Binder design against a plasmid pRiA4b ORF-3 family protein

The target, a plasmid pRiA4b ORF-3 family protein, had this sequence: MAAETYVFRAGLGGFRGVSRKLAVRNDETLADLHQLLQFAFEWDDDHLYSFWLSGTFWDRQPGSEYTCPSPWPEPGVRSARVRLDRLGLRVGQKIAYVFDFGDEWRVRLTLAEIRPASAGACPPILDSRGEAPPQYGYDDEELAETA

The starting design was a 94-residue minibinder: QINKPIPITAKYKKKKDFSGYSSRLPEDLTDIPPGTYEVSFTIKEEGGEPIEAEGIVEVPIRGTYTILVLDAEIPDPDSKSEVLITITNMKKIN

The site consisted mostly of target loops. It was rich in acidic residues, including Glu65, Glu74, Asp100, Asp103 and Glu104, with Arg60 supplying a positive charge and Leu48, Trp58, Trp72 and Phe101 offering nonpolar surface. On the binder's first strand, Lys11 lay against target His47 and Leu48, Lys13 paired with Asp100 and Asp103, and Lys15 also reached Asp103. From the second strand, binder Arg24 bridged target Glu65 and Glu74. All structures and binding effects described here were computed, not measured.

The first round changed binder Lys11 to Ile, Lys13 to Thr and Leu25 to Asp, and predicted binding suffered. The variant could not be placed reliably on the target, so only the old contacts offered clues. Threonine could not reproduce the salt bridges to target Asp100 and Asp103, and removing two positive charges while adding a negative one probably suited this acidic site poorly. The starting design remained the parent sequence, the best so far and the basis for the next variant.

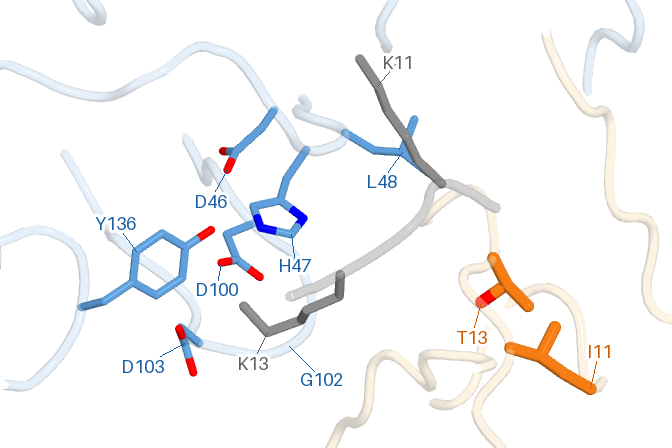
Lys13 to Thr and Lys11 to Ile are laid onto the earlier pose, with old side chains in gray, new ones in orange and target residues, including His47, Leu48, Asp100 and Asp103, in blue. Only one of the repeated predictions is pictured each time, with dashes for its possible hydrogen bonds; the description keeps to bonds found in a majority of the models.

Introducing Lys16 to Phe, Arg62 to Leu and Glu82 to Asp gave looser predicted binding, and the set was dropped. No dependable binding mode emerged. Binder Lys16 had rested against target Asp139, an unlikely partner for phenylalanine, while Glu82 had touched target Leu48 and hydrogen-bonded to Ser70, which the shorter aspartate might not reach. Binder Arg62 had no lasting contact, though its charge was lost too.

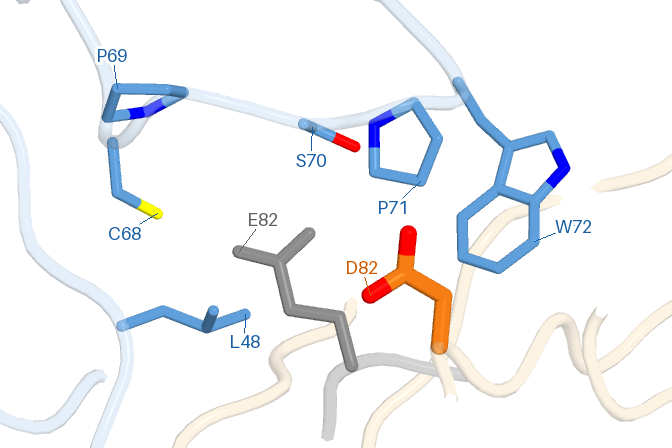
Glu82 to Asp is laid onto the earlier pose near target Leu48, Ser70 and Trp72.

With Ser23 to Pro in place, modelled binding was weaker than for the parent sequence, so serine stayed. It had only grazed target Leu48 and Phe101, yet the variant's position became uncertain. Proline lacks an amide hydrogen and restricts the backbone, so it may have distorted the second strand just beside binder Arg24 and its salt bridges.

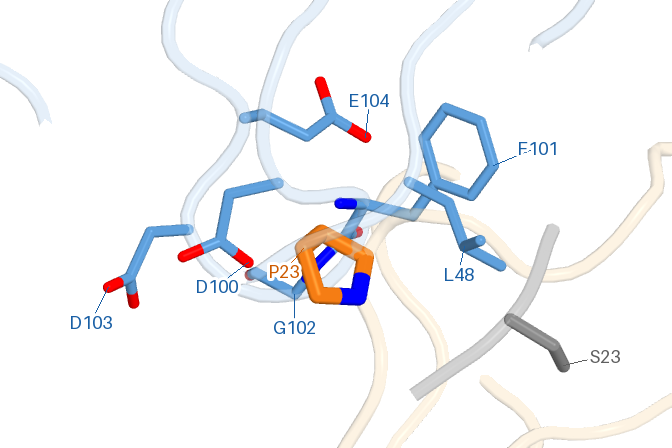
Ser23 to Pro is laid onto the earlier pose near target Leu48 and Phe101.

Lys15 to Arg, Glu27 to Pro and Thr64 to Asn together seemed favorable to predicted binding, and were carried forward. The binder shifted, and Arg15 now paired with target Asp100 as well as Asp103 and leaned on His47, plausibly helped by its broad guanidinium group. Pro27 met target Val77, whereas the glutamate had merely brushed Arg60. Asn64 kept contact with target Trp58 but gave up the threonine's hydrogen bonds to Phe101 and Glu104, and binder Lys13 lost its bridge to Asp100. No single replacement could be credited.

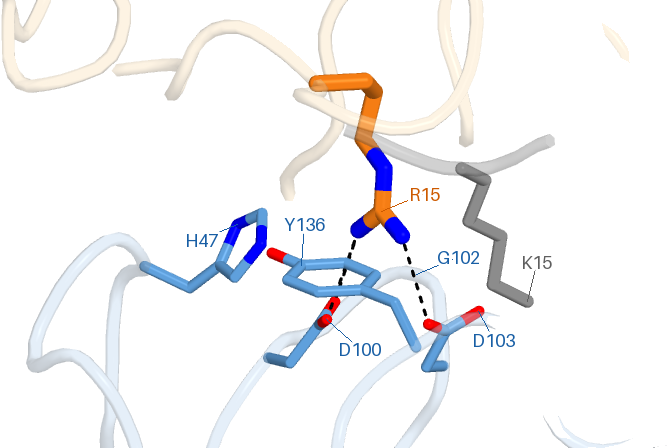
Lys15 to Arg is shown near target His47, Asp100 and Asp103, with the old binder laid onto the new pose.

For Leu29 to Ile, the computed verdict was favorable, and isoleucine joined the parent sequence. Local contacts did not explain this, since the loop position lost a backbone hydrogen bond to target Arg60 and gained nothing lasting. The binder shifted again, however, and its Lys13 formed salt bridges with target Asp100 and Asp103 while its Lys11 let go of Cys68 and Ser70. The benefit may therefore have been indirect.

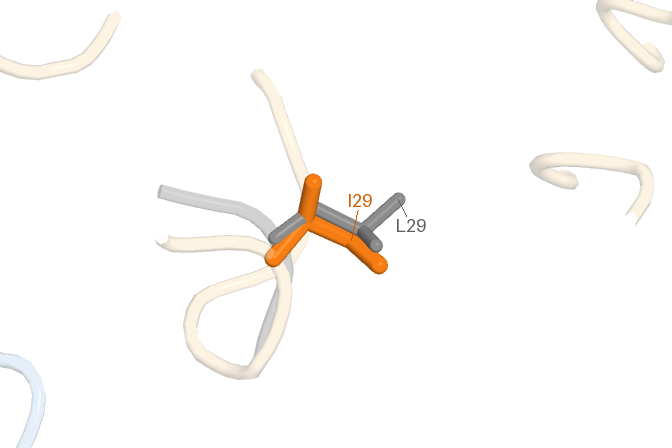
Leu29 to Ile is shown with no target residue close enough to draw.

Predicted binding by the variant with Lys11 to Leu, Lys44 to Trp and Tyr65 to Phe trailed far behind that of the parent sequence, and it was discarded. The model gave no trustworthy placement. Binder Lys11 had lain along target His47 and Leu48, Lys44 had skimmed Trp72, and Tyr65 had rested on Trp58. A second setback with a nonpolar residue at position 11 suggested that lysine mattered there, although the bulky tryptophan could also have been responsible.

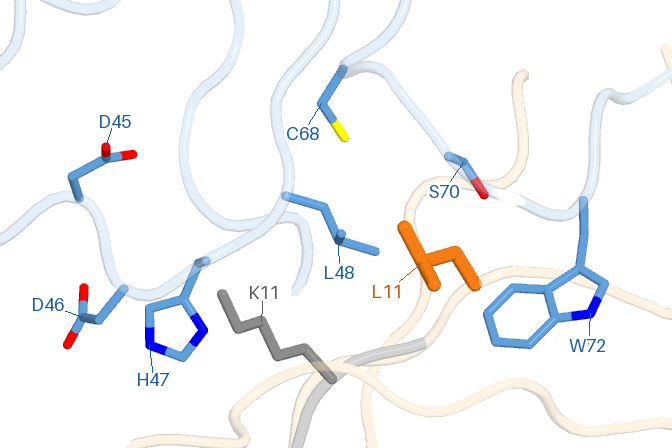
Lys11 to Leu is laid onto the earlier pose near target Asp46, His47 and Leu48.

As for Thr9 to Ile with Tyr65 to Lys, predicted binding improved, and both were kept. Thr9 had been touching target Leu48, whereas Ile9 lay against Trp72 and Glu74, and a larger aliphatic side chain was a plausible match for the indole ring. Binder Lys65 gave up the tyrosine's contact with target Trp58, so an aromatic residue there appeared dispensable.

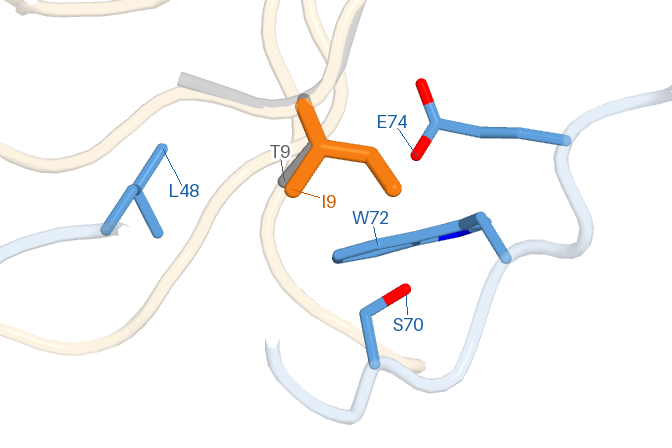
Thr9 to Ile is shown with target Leu48, Ser70, Trp72 and Glu74.

When Lys11 to Tyr and Pro27 to Asp were introduced, modelled binding became much looser, and neither was retained. Tyr11 looked reasonable locally, keeping target His47 and Leu48 and adding contact with Asp46, including a hydrogen bond to its backbone. Asp27, however, lost the proline's contact with target Val77 and brought a negative charge close to target Glu65. That repulsion was a likely cost, though it could not be separated from the loss of the lysine.

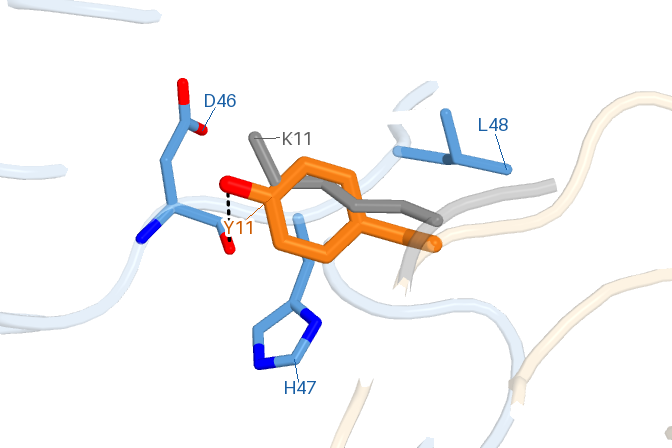
Lys11 to Tyr is shown with target Asp46, His47 and Leu48.

With Ile2 to Leu in place, predicted binding was about the same as for the parent sequence, which stayed unchanged. Neither side chain engaged the target from this loop near the binder's amino terminus.

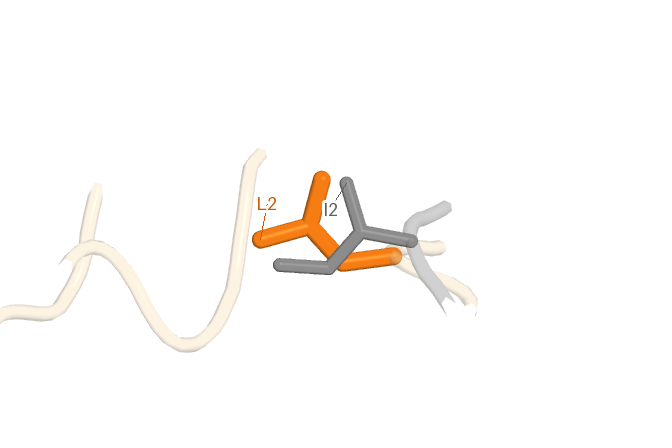
Ile2 to Leu is shown with no target residue within drawing range.

Lys13 to Ser, Thr66 to Leu and Glu82 to Ala seemed, as a set, inconsequential for computed binding and were not adopted. Ser13 lost the contact with target His47 and the bridges to Asp100 and Asp103. Ala82 only grazed target Leu48 and Trp72, and position 66 had no stable contact either way. Meanwhile, binder Arg15 picked up a bridge to target Asp100 and the Ile29 backbone bonded to Arg60, which may have offset the losses.

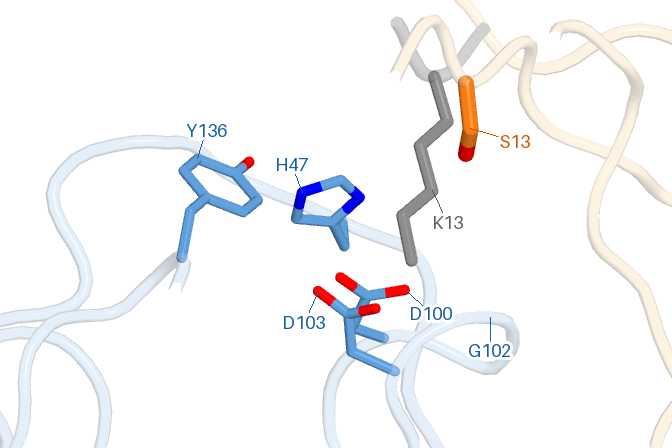
Lys13 to Ser is shown near target His47, Asp100 and Asp103.

For Ile8 to Val, Ser22 to Val and Val59 to Ile, the prediction was favorable, and all three entered the parent sequence. Only position 22, on the second strand, met the target, trading a hydrogen bond to the Gly102 backbone for nonpolar contact with Phe101. Valine suits both a strand and an aromatic neighbor, which could explain the gain, but the other two replacements may have helped within the binder's fold.

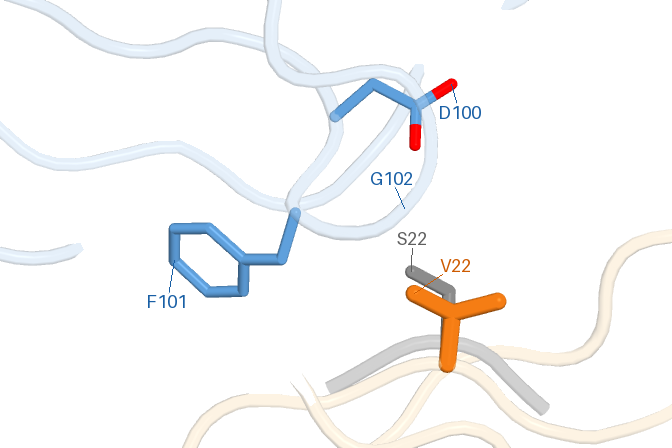
Ser22 to Val is shown with target Asp100, Phe101 and Gly102.

Modelled binding by the variant with Gln1 to Asn and Lys13 to Arg fell short of that of the parent sequence, and it was set aside. Position 1 had no lasting contact in either form. Lys13 had by now settled against target His47 and Tyr136 while bridging Asp100 and Asp103, but arginine kept only His47 and Asp103. Its larger head group may have fitted less well despite the same charge.

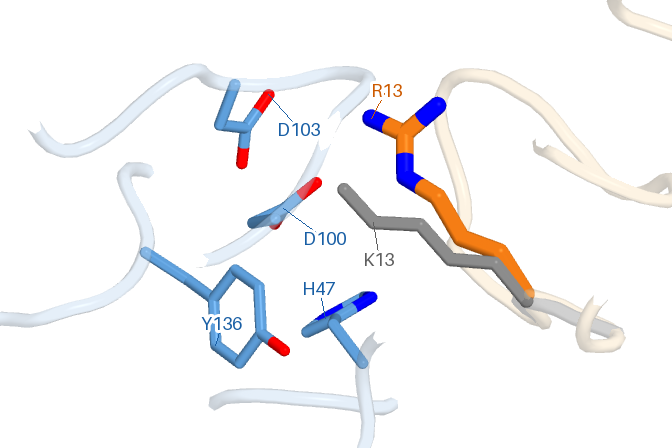
Lys13 to Arg is shown with target His47, Asp100, Asp103 and Tyr136.

In the case of Lys13 to Arg paired with Ile29 to Gln, predicted binding also suffered, and the parent sequence stood. This time Arg13 kept both salt bridges but lost target His47 and Tyr136. Gln29 made only glancing contact with target Arg60, and binder Ile9 lost touch with Ser70. Neither round isolated the arginine, but in both it failed to meet Tyr136, suggesting that shape mattered alongside charge.

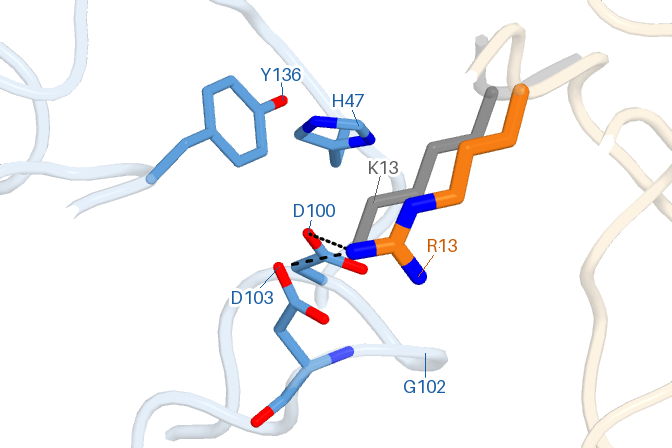
Lys13 to Arg is shown among target His47, Asp100, Gly102, Asp103 and Tyr136.

Introducing Arg15 to Lys and Thr66 to Ile loosened computed binding, so neither was kept. Lys15 held the bridge to target Asp103 but lost the arginine's contact with Tyr136. In this parent sequence, binder Thr66 lay against target Phe101 and hydrogen-bonded to its backbone, and isoleucine, which has no hydroxyl, did neither. The threonine had lacked these contacts when leucine was tried, which may explain why that earlier set was tolerated.

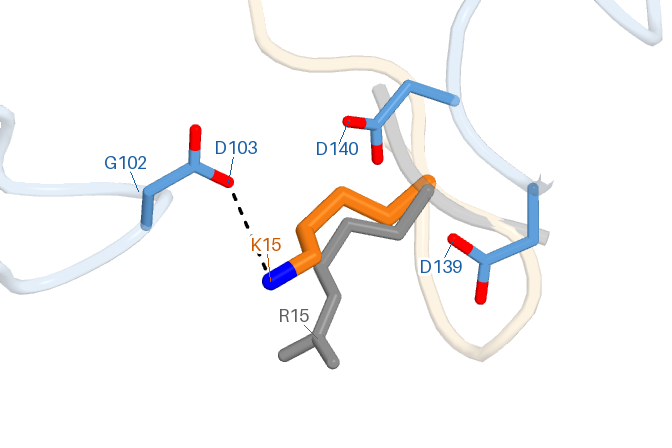
Arg15 to Lys is shown near target Asp103, Asp139 and Asp140, with the old binder laid onto the new pose.

With binder Ile74 to Val in place, expected binding was about level with the parent sequence, and isoleucine stayed. This loop position made no persistent contact with the target before or after.

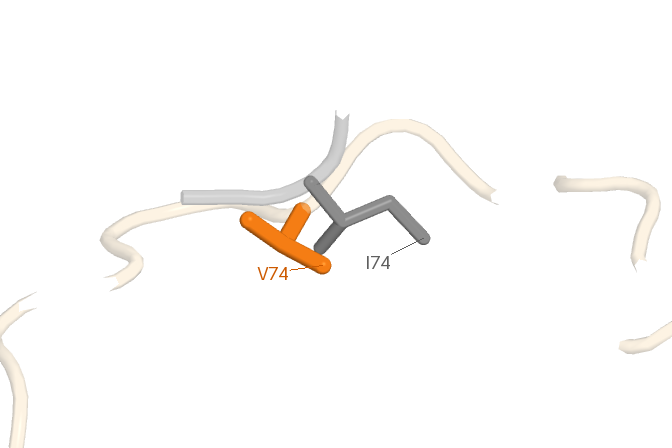
Ile74 to Val is shown with no target residue near enough to appear.

The best design came from the eleventh round. It carried Ile8 to Val, Thr9 to Ile, Lys15 to Arg, Ser22 to Val, Glu27 to Pro, Leu29 to Ile, Val59 to Ile, Thr64 to Asn and Tyr65 to Lys. Its predicted binding was far better than that of the starting design, and its interface was modelled with confidence.

Its sequence was: QINKPIPVIAKYKKRKDFSGYVSRLPPDITDIPPGTYEVSFTIKEEGGEPIEAEGIVEIPIRGNKTILVLDAEIPDPDSKSEVLITITNMKKIN

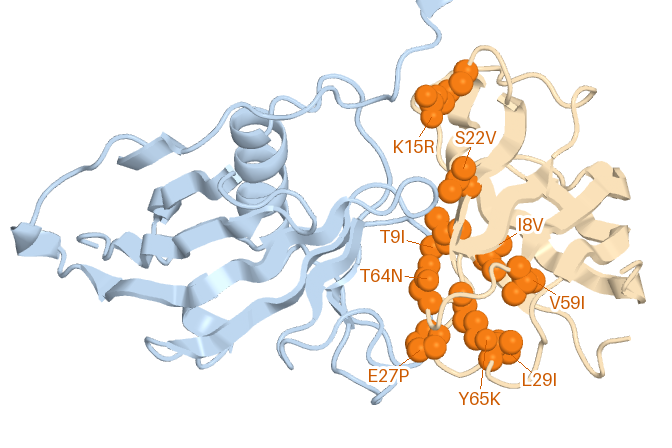
The whole final complex is shown with the target in pale blue, the binder in pale orange and the side chains that differ from the start as orange spheres.

Overall, the predictions favored a binder that met the target's acidic residues with positive charges: Lys13 and Arg15 at the patch formed by Asp100, Asp103 and Tyr136, and Arg24, never itself varied, at Glu65 and Glu74. Around these they favored modest nonpolar side chains, with binder Ile9 on target Trp72, Val22 on Phe101 and Pro27 on Val77. Binder Lys11 lay along target Leu48, while the small polar Asn64 and Thr66 supplied hydrogen bonds to Glu104 and the Phe101 backbone. Isoleucine was preferred to leucine at binder position 29, apparently indirectly.

The predictions disfavored proline at binder position 23, along with variants that put an acid at 27, a nonpolar or aromatic residue at 11 or arginine at 13, or that removed the Thr66 hydroxyl once it was engaged. Most of these preferences came from grouped replacements and remained inferences. Even the best model left binder Asp17 near target Asp139 and binder Lys65 near target Arg60, like-charge pairs whose removal was not tested.